Researcher: The target is an MmcQ/YjbR family DNA-binding protein from Lactobacillales.

Target sequence: MSNRKIIALIFEKDEKLMINLKLKPQHGELMRSRNGVYPGYHMNKTHWNTITVNKTDVSKNELINMIRESDKLTQ

Starting antibody Fv: VH: EVQLVQSGAEVKKPGESLKISCKGSGYIFTDSPIGWVRQMPGKGLEWMGMILPENSVTRYSPSFQGQVTISADKSITTAYLQWSSLKASDTAMYYCARLAILDLPYVFDPWGQGTLVTVSS VL: DIVMTQTPLSSPVTLGQPASISCRSSQSIEDDDGDNYLSWLQQRPGQPPRLLIYKGSNRASGVPDRFSGSGAGTDFTLKISRVEAEDVGVYYCMQDLYVPYTFGGGTKVEIK

Modeller: All structures and outcomes here come from computation, not measurement.

Researcher: Numbering sequentially along each chain, what does light-chain Asp31→Lys do?

Modeller: The starting design cannot be placed reliably on the target, so this aspartate's partners are unknown. The charge reversal ranks worse, with no dependable structure to explain why.

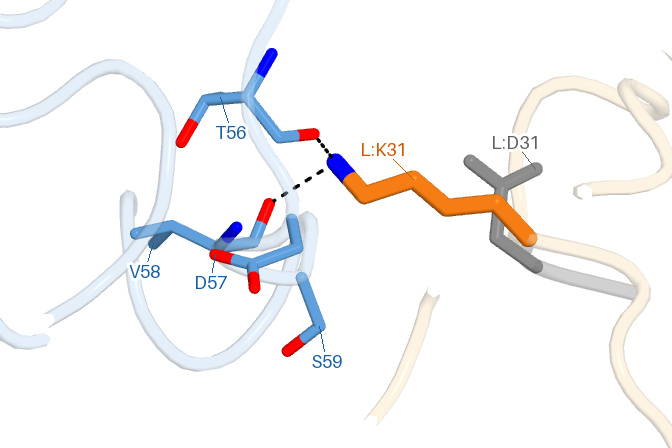
Light-chain Asp31→Lys near target Thr56 to Ser59, earlier binder overlaid on the new pose, with the old side chain gray, the new orange and target residues blue. These views use one predicted model apiece and draw its polar contacts as dashes; the text follows the consensus of the predictions, so the two can differ.

Researcher: And heavy-chain Asp103→Thr/Leu104→Ile?

Modeller: Neither CDR-H3 residue has assignable contacts. The pair scores below the start, and its placement is too uncertain to suggest a cause.

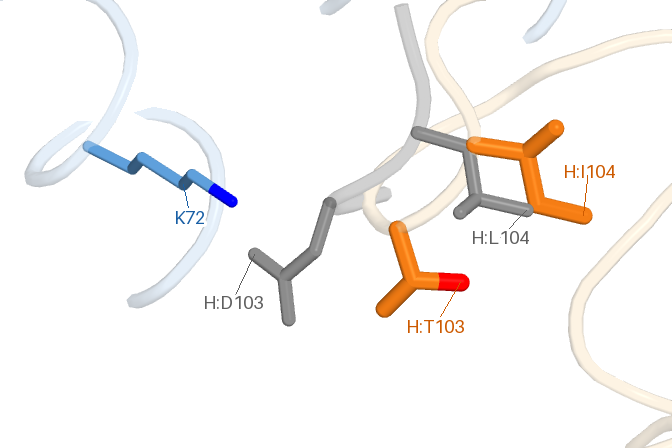
Heavy-chain Asp103→Thr/Leu104→Ile with target Lys72.

Researcher: What about heavy-chain Val57→Tyr?

Modeller: What this CDR-H2 valine touches is also unclear. Predicted affinity decreases. The ring may be too bulky, but no reliable pose supports that.

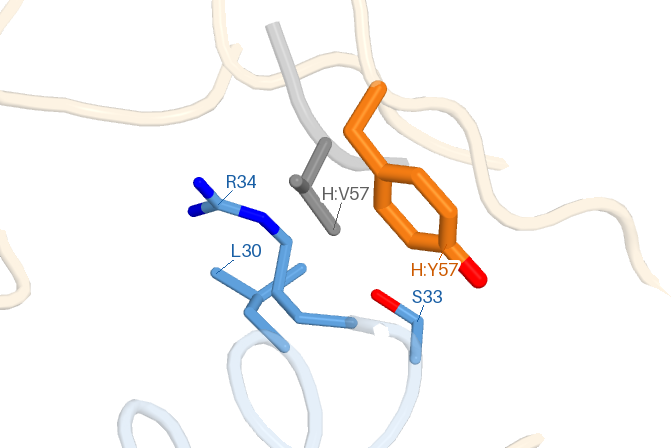
Heavy-chain Val57→Tyr with target Leu30, Ser33 and Arg34.

Researcher: How does light-chain Asp31→Tyr fare?

Modeller: This is the same unplaced CDR-L1 aspartate. The variant ranks worse and remains unresolved. Since lysine and tyrosine both lose, a small or acidic residue may be preferred.

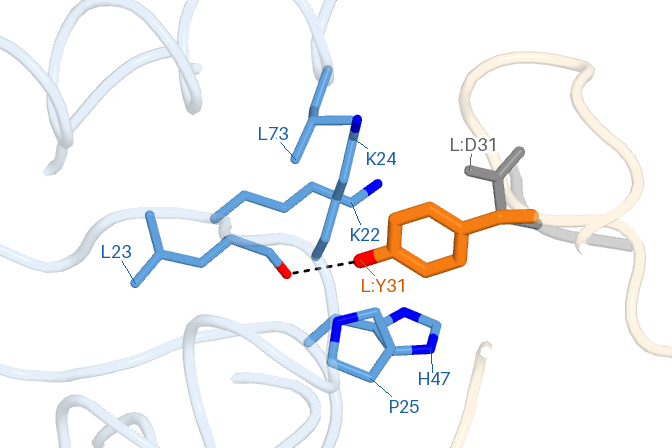
Light-chain Asp31→Tyr near target Lys22, Lys24 and His47, earlier binder overlaid on the new pose.

Researcher: And light-chain Asp96→Ser, in CDR-L3?

Modeller: Again the original contacts are unknown. The modelled interaction gets weaker, without a structural explanation, so the start remains the current lead.

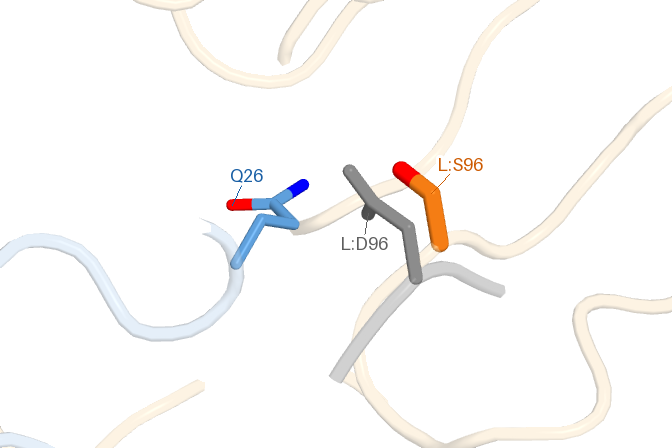
Light-chain Asp96→Ser with target Gln26.

Researcher: What happens with light-chain Val99→Ala?

Modeller: This CDR-L3 valine has no established partner. The substitution ranks better and becomes the current lead. The complex now has a credible pose, with alanine against target Glu29. Perhaps the smaller side chain lets the loop settle against that helix.

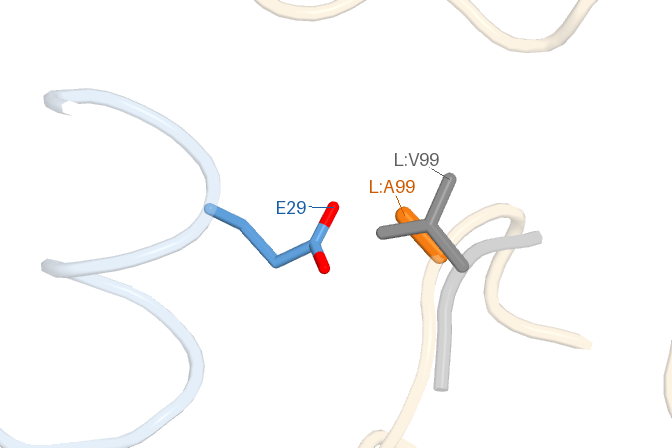
Light-chain Val99→Ala with target Glu29.

Researcher: On that background, what about heavy-chain Leu102→Met/light-chain Leu97→Tyr?

Modeller: The heavy-chain leucine rests on target Glu69, the light-chain one on target Pro25 and Thr46. The modelled interface deteriorates sharply, and the pose becomes uncertain. Tyrosine might crowd a spot that fits leucine, though either substitution could be responsible.

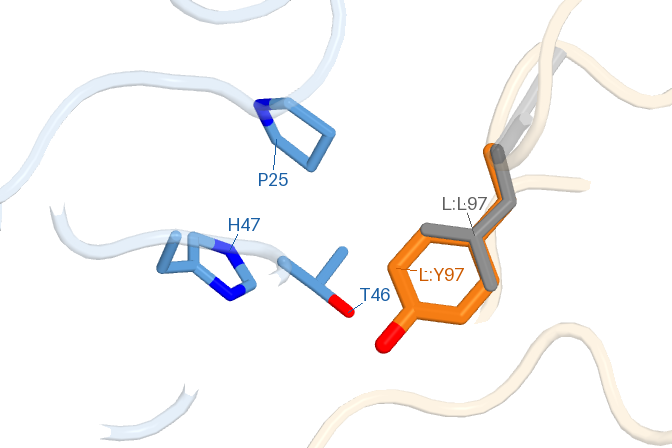
Light-chain Leu97→Tyr with target Pro25, Thr46 and His47.

Researcher: And heavy-chain Pro105→Ile?

Modeller: This CDR-H3 proline makes no consistent target contact. Predicted affinity increases, and the substitution is kept. Isoleucine only grazes target Lys24, but target Gln26 gains packing from heavy-chain Met50 and a backbone hydrogen bond with heavy-chain Tyr106. Heavy-chain Ile101 and Asp103 leave target His27 and Lys72, respectively. Proline restricts the backbone, so replacing it probably helps by letting the loop rearrange.

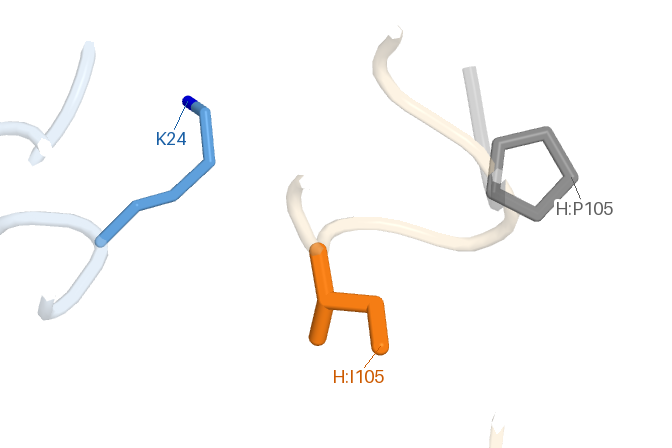
Heavy-chain Pro105→Ile near target Lys24, earlier binder overlaid on the new pose.

Researcher: What does heavy-chain Met50→Trp/Asn55→His do to CDR-H2?

Modeller: The methionine lies against target Gln26 and Leu30, and the asparagine hydrogen-bonds to target Glu62. This round scores below the current lead. Tryptophan keeps only Leu30, while histidine trades Glu62 for packing and a hydrogen bond with target Arg34. Heavy-chain Leu99 also loses Gln26, and heavy-chain Ile101 and Tyr106 lose target Lys24. Those losses seem to outweigh the gains, which include a salt bridge from light-chain Asp31 to that lysine.

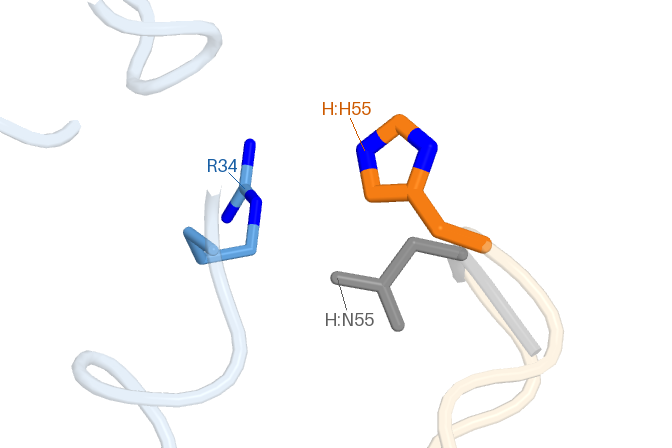
Heavy-chain Asn55→His near target Arg34, earlier binder overlaid on the new pose.

Researcher: How about heavy-chain Leu52→Asn/light-chain Tyr98→Ser?

Modeller: The leucine brushes target His27 and Leu30, while the tyrosine packs against and hydrogen-bonds to target Thr46. The pair ranks far worse and cannot be placed reliably. Serine is probably too short to replace the tyrosine's contacts, although its effect is not isolated.

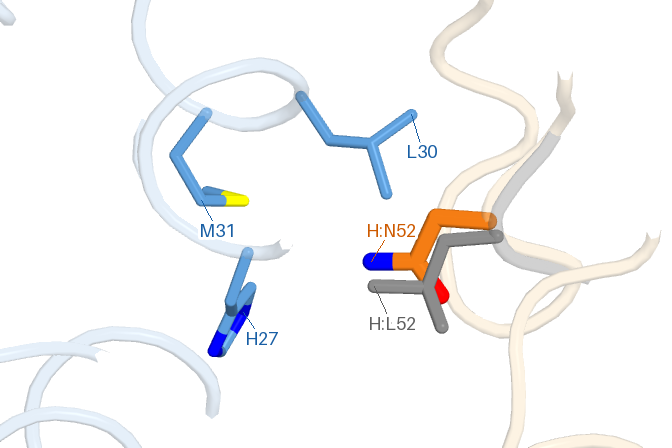
Heavy-chain Leu52→Asn near target His27, Leu30 and Met31, variant overlaid on the earlier pose.

Researcher: And heavy-chain Met50→Asn/Val57→His?

Modeller: Both original residues touch target Leu30, with methionine also reaching target Gln26 and valine target Arg34. Predicted affinity decreases steeply, leaving no trustworthy pose. More polar side chains may be poor partners for that hydrophobic leucine.

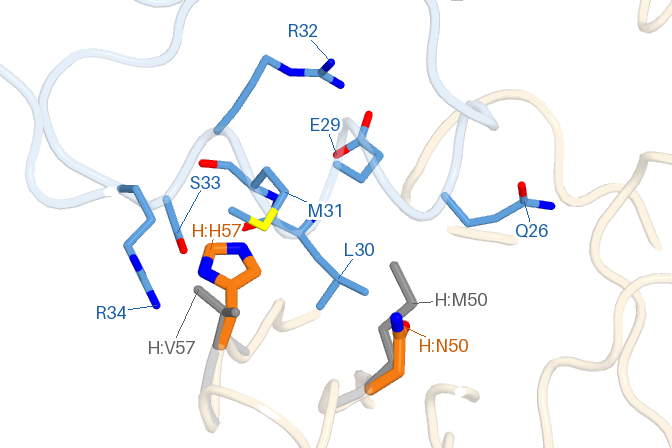
Heavy-chain Met50→Asn/Val57→His near target Gln26, Leu30 and Arg34, variant overlaid on the earlier pose.

Researcher: What comes of heavy-chain Pro33→Glu/Thr58→Ile?

Modeller: The CDR-H1 proline sits against target Leu30, and the CDR-H2 threonine skims target Leu30 and Ser33. The modelled interaction gets much weaker, and its geometry is uncertain. Burying a charge beside leucine could be costly, but the isoleucine may contribute too.

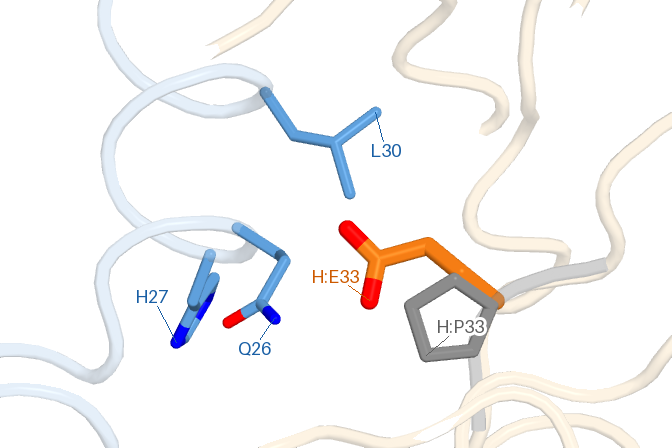
Heavy-chain Pro33→Glu near target Gln26, His27 and Leu30, variant overlaid on the earlier pose.

Researcher: What about heavy-chain Val57→Tyr/light-chain Leu97→Lys?

Modeller: The valine contacts target Leu30 and Arg34, the leucine target Pro25 and Thr46. This round scores far below the current lead. The pose shifts: tyrosine meets target Leu30 and Ser33 and hydrogen-bonds to target Glu29, while lysine finds no lasting partner. Despite new contacts elsewhere, heavy-chain Met50 loses its packing and heavy-chain Asn55 its bond to target Glu62. Added bulk and lost hydrophobic contact may together displace the binder.

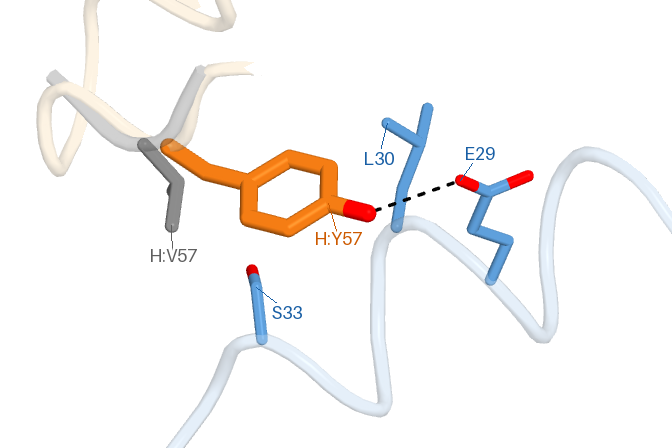
Heavy-chain Val57→Tyr near target Glu29, Leu30 and Ser33, earlier binder overlaid on the new pose.

Researcher: And heavy-chain Val57→Ala/Ile101→Asp?

Modeller: The valine again starts on target Leu30 and Arg34, and the isoleucine leans on target Lys24. The modelled interface improves, making this the current lead. Alanine retains Leu30, and heavy-chain Asn55 takes up packing against Arg34. Aspartate still touches Lys24 and adds a salt bridge to it. Charge pairing and reduced bulk are both plausible reasons, and this round cannot separate them.

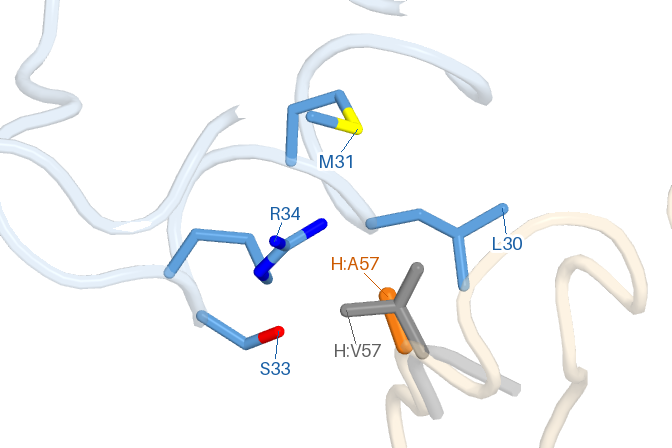
Heavy-chain Val57→Ala with target Leu30, Met31, Ser33 and Arg34.

Researcher: What does heavy-chain Asp101→Glu do?

Modeller: The aspartate holds that salt bridge to target Lys24. Predicted affinity is essentially unchanged, so aspartate stays. The longer glutamate bridges to target Lys24 and Lys72, and heavy-chain Leu104 gains packing against target Lys72 and Leu73. However, the backbone hydrogen bond between heavy-chain Tyr106 and target Gln26 disappears, perhaps cancelling the gains.

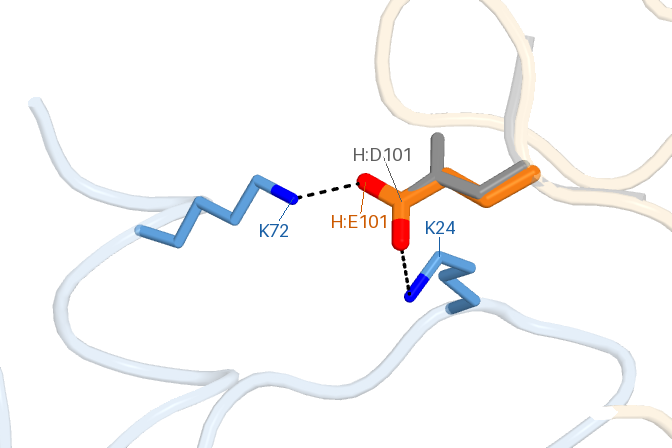
Heavy-chain Asp101→Glu with target Lys24 and Lys72.

Researcher: And heavy-chain Leu99→Thr?

Modeller: This CDR-H3 leucine presses against target Gln26. The variant ranks far worse. Threonine makes no stable target contact, and light-chain Tyr98 loses its hydrogen bond to target Thr46. Leucine's nonpolar reach probably helps seat both chains.

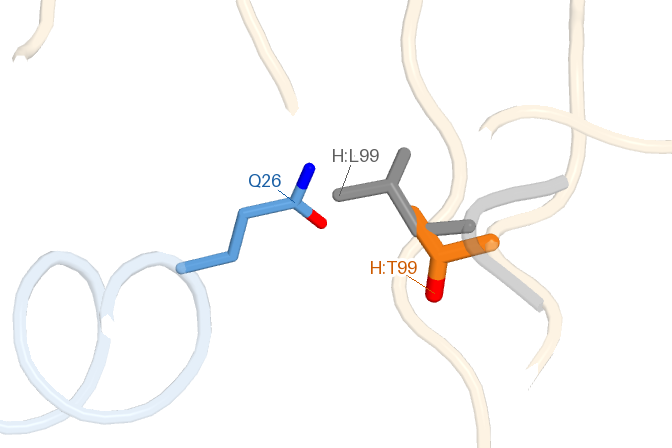
Heavy-chain Leu99→Thr with target Gln26.

Researcher: Which design ranks best overall?

Modeller: The one carrying heavy-chain Val57→Ala/Ile101→Asp/Pro105→Ile and light-chain Val99→Ala. It scores far above the start and has a confidently predicted interface.

Its sequence: VH: EVQLVQSGAEVKKPGESLKISCKGSGYIFTDSPIGWVRQMPGKGLEWMGMILPENSATRYSPSFQGQVTISADKSITTAYLQWSSLKASDTAMYYCARLADLDLIYVFDPWGQGTLVTVSS VL: DIVMTQTPLSSPVTLGQPASISCRSSQSIEDDDGDNYLSWLQQRPGQPPRLLIYKGSNRASGVPDRFSGSGAGTDFTLKISRVEAEDVGVYYCMQDLYAPYTFGGGTKVEIK

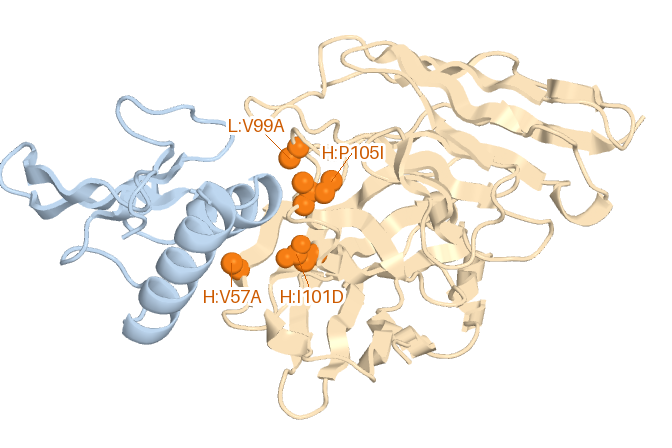
The whole complex, target pale blue and binder pale orange, with side chains that differ from the start as orange spheres.

Researcher: What does this target want from a binder?

Modeller: The predictions favor close packing around the target helix bearing Gln26 and Leu30. Heavy-chain Met50, Leu99 and Tyr106 and light-chain Tyr101 surround the glutamine, with hydrogen bonds from that Tyr106 and light-chain Asp96. Nonpolar heavy-chain Pro33, Met50 and Ala57 cover the leucine. Target Glu29 takes a small neighbour, light-chain Ala99, and a salt bridge from heavy-chain Arg59. At heavy-chain 105, isoleucine is favored over proline.

Around that core, the model pairs acids with lysines: heavy-chain Asp101, or equally glutamate, with target Lys24, and light-chain Asp33 with target Lys22. Light-chain Leu97 and Tyr98 supply hydrophobic and aromatic contact at target Thr46. Light-chain Asp31 and Asp32 and heavy-chain Asn55 hydrogen-bond to target His47, Asn44 and Glu62, respectively.

The predictions disfavor threonine at heavy-chain 99, large rings at heavy-chain 57, and the replacements tried for light-chain Asp31 and Asp96. Paired substitutions also caution, less specifically, against polar residues around target Leu30 and against disturbing heavy-chain Met50 or light-chain Leu97 and Tyr98. No variant that gains peripheral contacts while giving up contact with target Gln26 ranks better.